The target is the cell division protein SepF.

Target sequence: MSSPVRLPAEQEPYREPAVEPSRTADINRIIFITPKTFNEARSIGENFRDGFPVIINLSFMEHDHARRVVDFASGLIFGLNGSIEKVDNGVFLLSPHNVRVTTEDKQRIAEGFYNQS

Starting antibody Fv (heavy and light residues are prefixed H: and L:, target residues have no prefix, and each chain is numbered sequentially): VH: EVQLVQSGAEVKKPGASVKVSCKASGYTFPLETIHWVRQAPGQGLEWIGGIDPEEGLTKYRQKFQGRVTMTADTSTSTVYMELSSLRSEDTAVYYCARKTPEIVGGTLFHALAVWGQGTLVTVSS VL: DVQVTQSPSSLSASVGDRVTITCRSSQSYDHPLLQPEYSWYLHKPGKAPQLLIYEASLRASGVPDRFSGSGSGTDFTLTISSLQPEDFATYYCMQDYLGLQTFGQGTKVEIK

The predicted pose of the binder on its target:
């Protein structure tokens, strides 16, 4: 059983520069990536580095490749002060430092509504 | 209420192919994955594979790889499973099932909550 | 390929009995973000399988509270606290790992 990454209570906002406010993610700017091989990890990194939340779906990926992608993503969020959370079996949301994806948006993602808007 | 309605029973000869349909009603578009599970006489449940109808992505149990093809027609909310090179041991009831997401405490869970009525496929020499 | 083994393969019980069925995965998973999920199904001849428990311990909608699930790692348990006449069926656990779904061999619960 895996657990979501637990964030420290209320301490993280004080690390942000005073001039960069926290913001709620625009649902239309969330990047969805379903990698088939590890080679697609580059796209995950580029989009996340550019400040977009990224959802990765590993459900169609072989175990060894999925492990490598998750380990890459974990290093990426550590280096860029982001977060990773499980939003489905094999599906993870990577959130940049100053970006929040709401519970309502997570539900829309899980139900596929974003592909229809 | 979501329902999955499958096509009727089939009788086939060894070496033929069968194509079973699974139509979703109650919800107009399957936003979840559709899975196929069979039960041969005297045997347990056996997962064959699944399809994401929106993306067209499939995953199959290795023993069926090369013999099974799953497709979807989103305009009719229908998924198909085609099994080729039939053998007598492919005689079974074939079920489609919908893997439905549910959010509990901010975490998403999936399980095969909605099942079709089953389609008996008989392969006889 | 992973094997999912249930115990026992069959059992005889009376109405009112407490029934325990176990499920064991042949593989353990040590990556904190890549873990399987487990569910339990009830299946009667001539009917479609019915979801009972998902995420190892959560009851599906409409499932009576006499059904409970527990476990972690490779060992999982379904318990029926007081067996009812409608509970005589075959029970299956299922592992879902990265979209690959593996059923146990089933446990037939028969009337004594």
């Amino acid at each position: 059983m895996s657990s979501p990454v637990r964030l420290p209570a209320e301490q993280e906002p004080y690390r942000e520069p005073a001039v960069e406010p926290s913001r709620t993610a625009d649902i239309n700017r969330i990047i969805f990536i379903t990698p088939k091989t590890f080679n697609e990890a580059r796209s995950i990194g580029e989009n996340f580095r550019d400040g977009f939340p990224v959802i990765i779906n590993l459900s169609f990926m072989e175990h060894d490749h999925a492990r490598r992608v998750v380990d890459f993503a974990s290093g990426l969020i550590f280096g860029l002060n982001g977060s990773i959370e499980k939003v489905d079996n094999g599906v993870f949301l990577l959130s940049p430092h100053n970006v929040r994806v709401t519970t309502e948006d997570k539900q829309r993602i899980a139900e596929g509504f974003y592909n229809q808007s | 209420e979501v329902q999955l309605v499958q096509s009727g029973a089939e009788v086939k000869k060894p070496g033929a192919s069968v194509k079973v349909s699974c139509k979703a009603s109650g919800y107009t578009f399957p936003l979840e994955t559709i899975h196929w599970v069979r039960q041969a006489p005297g045997q347990g449940l056996e997962w064959i594979g699944g399809i994401d109808p929106e993306e067209g992505l499939t995953k199959y149990r290795q023993k069926f790889q090369g013999r099974v093809t799953m497709t979807a027609d989103t305009s009719t909310s229908t998924v198909y499973m085609e099994l080729s090179s039939l053998r007598s041991e492919d005689t079974a009831v074939y079920y489609c099932a919908r893997k439905t997401p549910e959010i509990v405490g901010g975490t998403l869970f999936h399980a095969l909550a909605v099942w079709g009525q089953g389609t008996l496929v008989t392969v006889s020499s | 390929d992973v094997q999912v083994t249930q115990s026992p393969s069959s059992l005889s019980a009376s109405v009112g009995d407490r029934v325990t069925i176990t499920c064991r995965s042949s593989q353990s998973y040590d990556h904190p973000l890549l873990q399987p999920e487990y569910s339990w199904y009830l299946h009667k001849p001539g009917k479609a399988p019915q979801l009972l428990i998902y995420e190892a311990s959560l009851r599906a909608s409409g499932v009576p509270d006499r059904f409970s699930g527990s476990g972690s790692g490779t060992d999982f348990t379904l318990t029926i606290s007081s067996l009812q006449p409608e509970d005589f069926a075959t029970y299956y656990c299922m592992q879902d790992y990265l979209g690959l779904q593996t059923f146990g061999q089933g446990t037939k619960v028969e009337i004594k």

All structures and binding outcomes here are computer predictions, not measurements.

## Trial 1: L:Y97K

L:Tyr97, in CDR-L3, rests against the target's His63 and hydrogen-bonds to it. What consequence is L:Y97K predicted to have for binding?

Result: Predicted binding becomes weaker, so the starting design stays. The variant cannot be placed reliably on the target. A flexible, charged lysine is probably a poor substitute for an aromatic ring beside histidine.

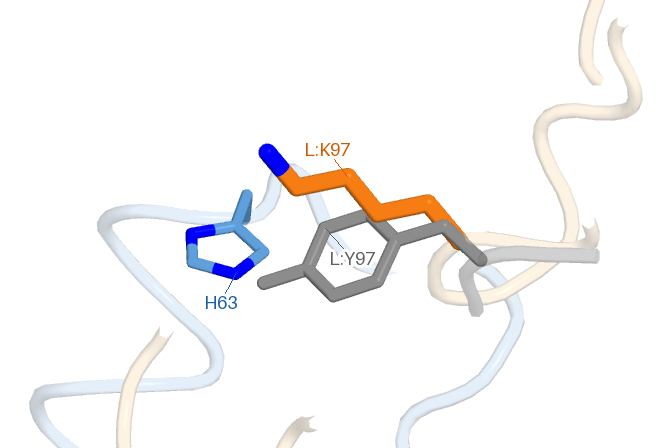
L:Y97K is shown near His63, with the old side chain gray, the new one orange and target residues blue. These views use one predicted model apiece and draw its polar contacts as dashes; some don't hold up in repeat predictions, and the text doesn't count them.

## Trial 2: L:L34N

L:Leu34, in CDR-L1, nestles against Ala66, Arg67 and Val70 on a target helix and Phe92 on a strand. Is L:L34N expected to help or hurt?

Result: It hurts predicted binding and is dropped. No dependable bound structure emerges, but polar asparagine likely suits this largely hydrophobic patch poorly.

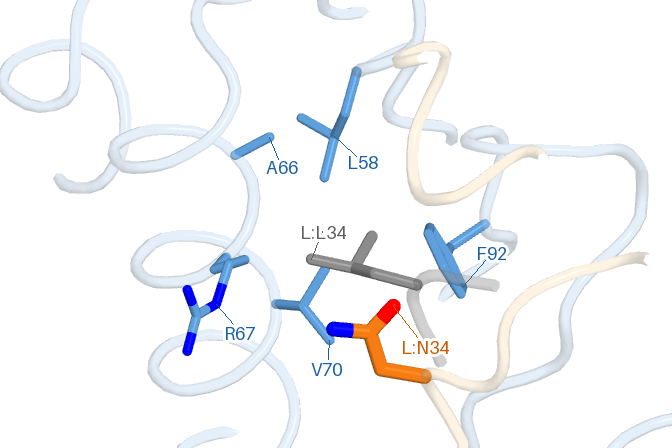
L:L34N is shown with target Leu58, Ala66, Arg67, Val70 and Phe92.

## Trial 3: L:Q35G

L:Gln35, in CDR-L1, only grazes the target's Asn89. Does L:Q35G make a better or a worse predicted binder?

Result: A worse predicted binder, so glutamine stays. The binding geometry is uncertain, and so slight a contact does not explain the loss. Glycine may loosen the loop carrying L:Leu34.

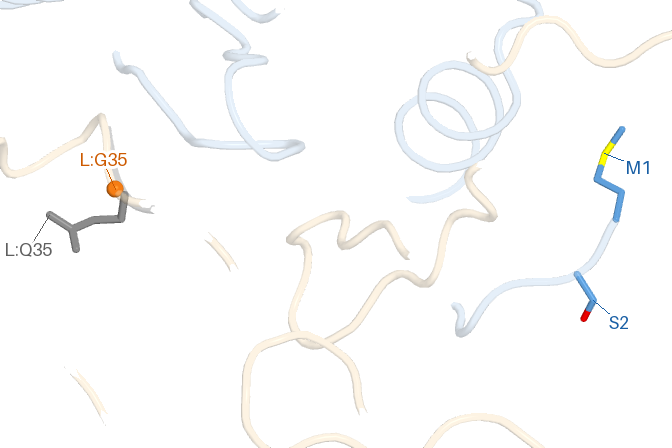
L:Q35G is shown with target Met1 and Ser2.

## Trial 4: L:L34W

L:L34W puts tryptophan where leucine meets the target's Ala66, Arg67, Val70 and Phe92. Does it strengthen, weaken or preserve modelled binding?

Result: It weakens modelled binding greatly and is discarded. No trustworthy pose is found. Tryptophan is probably too bulky, which, alongside asparagine's result, suggests that both size and hydrophobicity matter here.

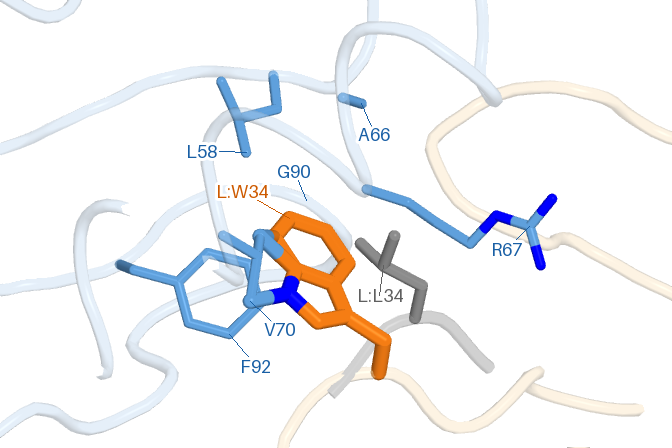
L:L34W is shown with target Leu58, Ala66, Arg67, Val70, Gly90 and Phe92.

## Trial 5: H:E54K

H:Glu54, in CDR-H2, hydrogen-bonds to Asn115 near the target's C-terminus. What does the charge reversal H:E54K do to predicted binding?

Result: Predicted binding becomes stronger, making this the best design so far. Lysine finds no lasting partner, and L:His31 loses its contact with Val70, so the contacts do not explain the gain.

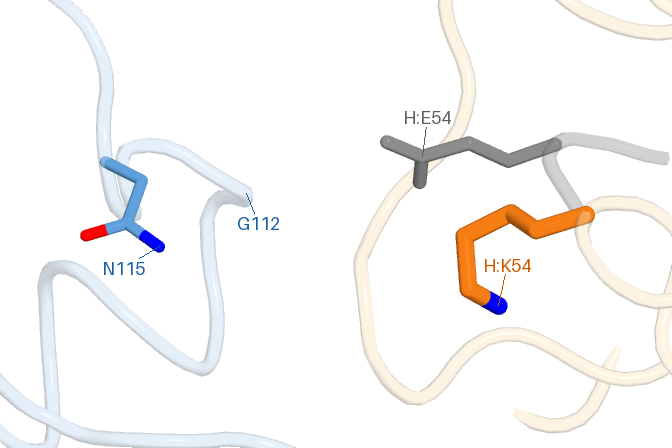
H:E54K is shown with target Gly112 and Asn115.

## Trial 6: L:L98G

L:Leu98, in CDR-L3, leans on His63 in the target helix. Is L:L98G expected to help or hurt?

Result: It hurts predicted binding badly, and leucine stays. The complex cannot be modelled with confidence. Removing the side chain probably leaves a gap beside His63 and may make the loop more mobile.

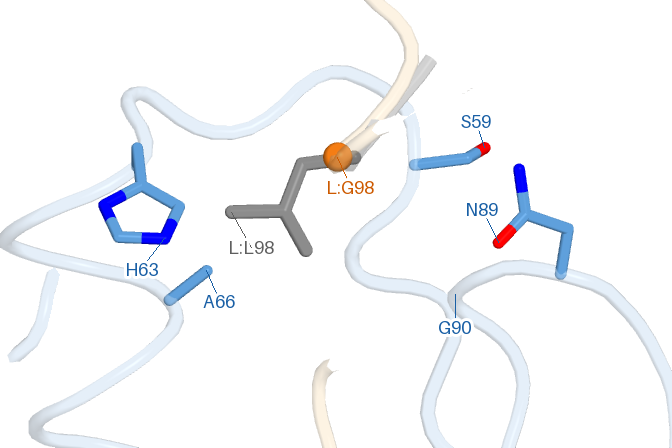
L:L98G is shown with target Ser59, His63, Ala66, Asn89 and Gly90.

## Trial 7: L:D96E

L:Asp96, in CDR-L3, hydrogen-bonds through its backbone to Asn89 in a target loop. Does L:D96E give a better or a worse predicted binder?

Result: A far better predicted binder, and the swap is carried forward with H:E54K. Glutamate keeps the backbone bond and also lies against Asn89. Its extra methylene may improve the fit enough to outweigh approaching Asp88, which is also negative.

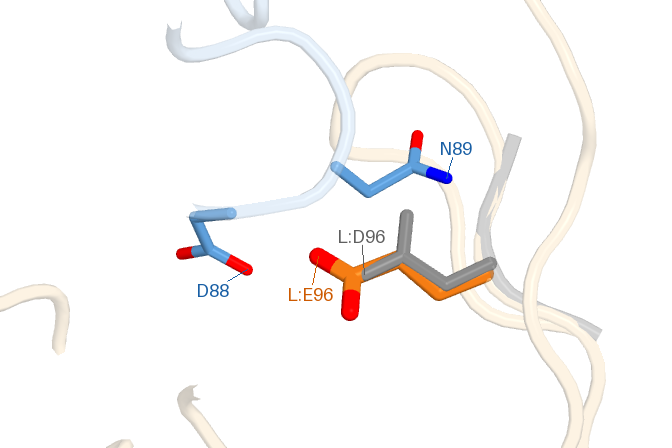
L:D96E is shown with target Asp88 and Asn89.

## Trial 8: H:F109W

H:Phe109, in CDR-H3, just brushes the target's Val87. Does H:F109W strengthen, weaken or preserve modelled binding?

Result: It roughly preserves it, by this prediction, and is not adopted. Tryptophan meets Val87 just as lightly, so the larger ring seems to add little.

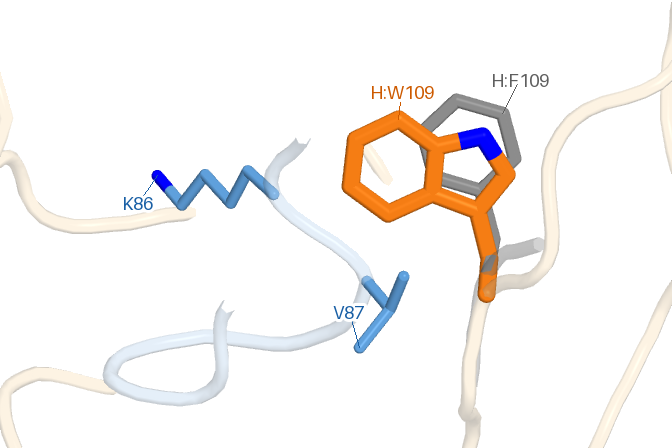
H:F109W is shown with target Lys86 and Val87.

## Trial 9: H:I103V

H:Ile103, in CDR-H3, sits against Thr103, Lys106 and Gln107 on another target helix. What consequence is H:I103V expected to have?

Result: Essentially none; predicted binding is about the same, and isoleucine stays. Valine still reaches Lys106 and Gln107, suggesting that the lost Thr103 contact matters little.

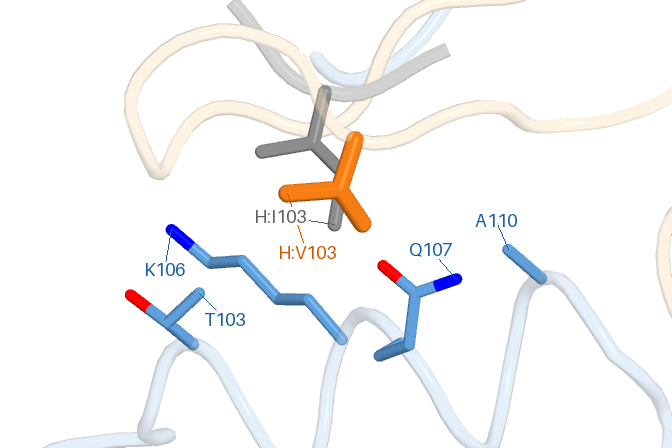
H:I103V is shown with target Thr103, Lys106, Gln107 and Ala110.

## Trial 10: H:T107R and L:E37D

H:Thr107, in CDR-H3, skims the target's Glu85 and Lys86. L:Glu37, in CDR-L1, forms a salt bridge with Lys86, contacts Asn89 and lies near the like-charged Asp88. Are H:T107R and L:E37D together expected to help or hurt?

Result: They help predicted binding, and both join the best design so far. Arginine makes only glancing contact with Glu85, Lys86 and Lys106. Aspartate keeps the salt bridge, remains near Asp88 and adds a hydrogen bond to Asn89. That bond may contribute, but neither swap is tested alone.

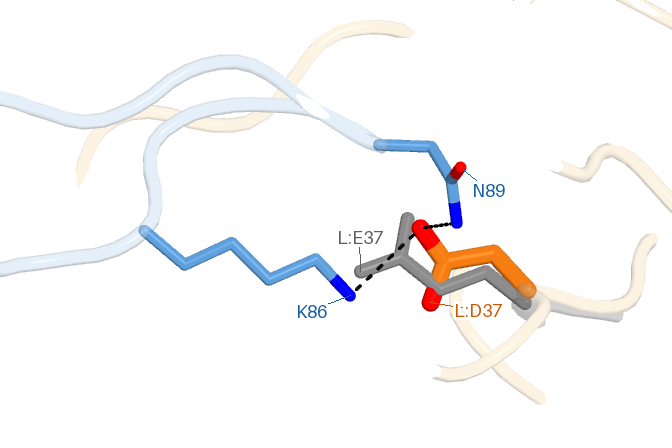
L:E37D is shown with target Lys86 and Asn89.

## Trial 11: H:H110M

H:His110, in CDR-H3, hydrogen-bonds to the backbone of the target's Val87 and rests against Asp88. Does H:H110M make a better or a worse predicted binder?

Result: Neither; the prediction stays comparable, and histidine remains. Methionine contacts Asp88 and forms a backbone-to-backbone bond with Val87, which needs no particular side chain. Elsewhere, H:Tyr27 meets Gly112, H:Glu55 meets Thr34 and H:Lys99 meets Asp88, while L:Leu34 loses Phe92. These shifts may offset one another.

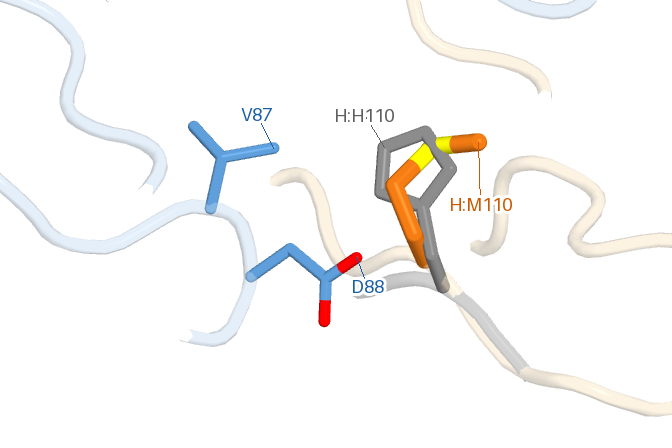
H:H110M is shown with target Val87 and Asp88.

## Trial 12: H:K54E

H:Lys54 now makes faint contact with the target's Gln116. Does restoring glutamate with H:K54E strengthen, weaken or preserve modelled binding?

Result: It roughly preserves modelled binding, so lysine stays. Glutamate has no stable target contact this time. Lysine's earlier advantage may depend on the rest of the design, rather than on a need for positive charge.

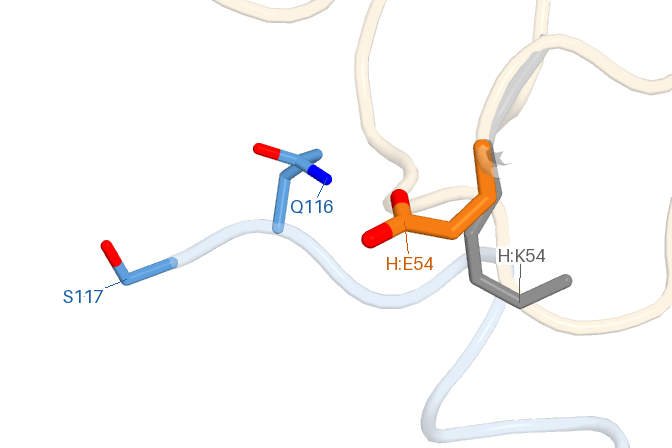
H:K54E is shown with target Gln116 and Ser117.

## Trial 13: H:R107N and L:L98E

H:Arg107 lightly touches the target's Glu85, Lys86 and Lys106. L:Leu98 fits against His63 and Ala66, with a backbone hydrogen bond to Asn89. How do H:R107N and L:L98E together affect predicted binding?

Result: Predicted binding becomes weaker, and both are dropped. Asparagine grazes Glu85 and Lys106. Glutamate keeps the Asn89 bond and hydrogen-bonds to His63 but loses Ala66, while L:Tyr97 loses both its bond and its packing with His63. Glutamate may compete with the tyrosine, though the paired swaps leave the cause unresolved.

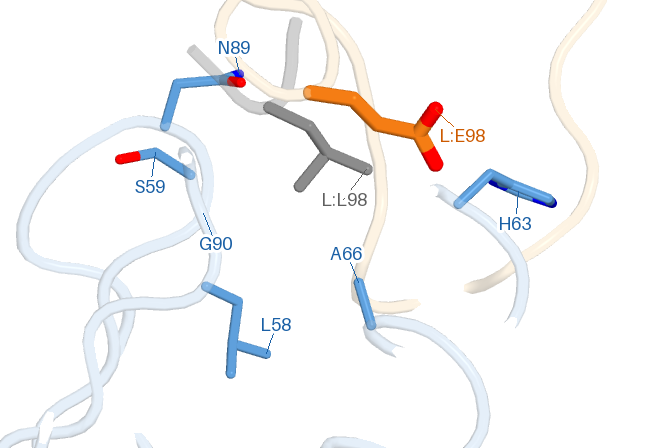
L:L98E is shown with target Leu58, Ser59, His63, Ala66, Asn89 and Gly90.

## Trial 14: H:H110L

H:H110L replaces the histidine that bonds to the target's Val87 backbone and contacts Asp88. Is it expected to help or hurt?

Result: Neither, as computed, and histidine stays. Leucine lies against both residues and bonds backbone to backbone with Val87. H:Leu31 gains contact with Ile55, H:Leu108 with Lys106, and H:Arg107 hydrogen-bonds to the Lys86 backbone. As with methionine, backbone bonding may explain the tolerance; the added contacts bring no clear benefit.

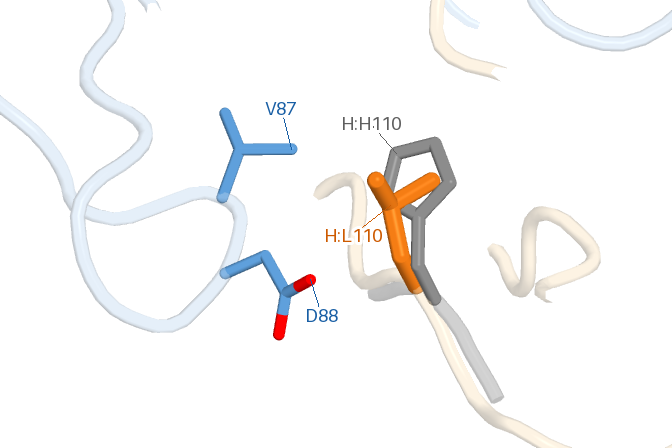
H:H110L is shown with target Val87 and Asp88.

## Trial 15: H:E55T

H:Glu55, in CDR-H2, scarcely reaches the target's Thr34. Does H:E55T give a better or a worse predicted binder?

Result: Neither; predicted binding stays comparable, and glutamate remains. Threonine makes no persistent contact, suggesting that this position is peripheral.

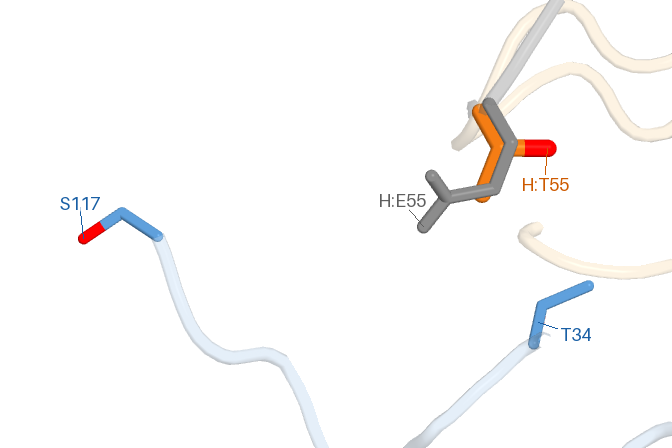
H:E55T is shown with target Thr34 and Ser117.

## The overall best design

The best design carries H:E54K, H:T107R, L:E37D and L:D96E. It is predicted to bind far better than the start, and its interface is modelled with confidence.

Final sequence: VH: EVQLVQSGAEVKKPGASVKVSCKASGYTFPLETIHWVRQAPGQGLEWIGGIDPKEGLTKYRQKFQGRVTMTADTSTSTVYMELSSLRSEDTAVYYCARKTPEIVGGRLFHALAVWGQGTLVTVSS VL: DVQVTQSPSSLSASVGDRVTITCRSSQSYDHPLLQPDYSWYLHKPGKAPQLLIYEASLRASGVPDRFSGSGSGTDFTLTISSLQPEDFATYYCMQEYLGLQTFGQGTKVEIK

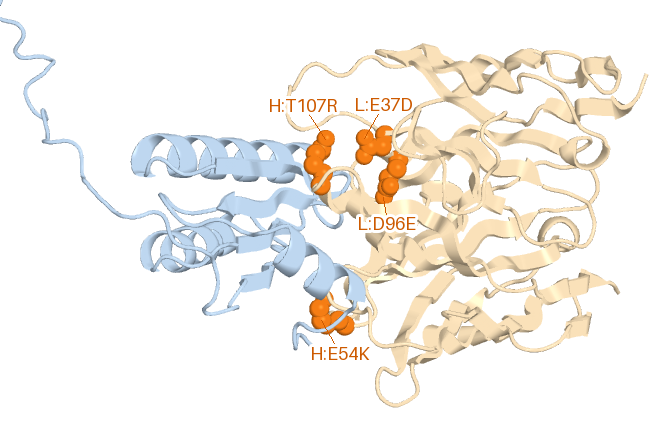
The final complex is shown with the target pale blue, the binder pale orange and the side chains that differ from the start as orange spheres.

## What this target wants

Along the target helix that includes His63 and Val70, the predictions favor a medium-sized hydrophobic side chain at L:Leu34, an aromatic hydrogen-bonding one at L:Tyr97 and nonpolar bulk at L:Leu98. Around Lys86 and Asn89, they favor acids of suitable length: the longer L:Glu96 and, at least alongside H:Arg107, the shorter L:Asp37.

The final model also places H:Asp52, H:Leu57 and H:Lys59 against Phe60, and H:Lys99 in a salt bridge with Asp88, though no trial tests these. H:Glu55, H:Ile103, H:Phe109 and H:His110 tolerate the swaps tried without improving.

The predictions argue against a polar or oversized replacement for L:Leu34, lysine in place of L:Tyr97, and glycine in place of L:Gln35 or L:Leu98. Less certainly, they disfavor replacing L:Leu98 with an acid.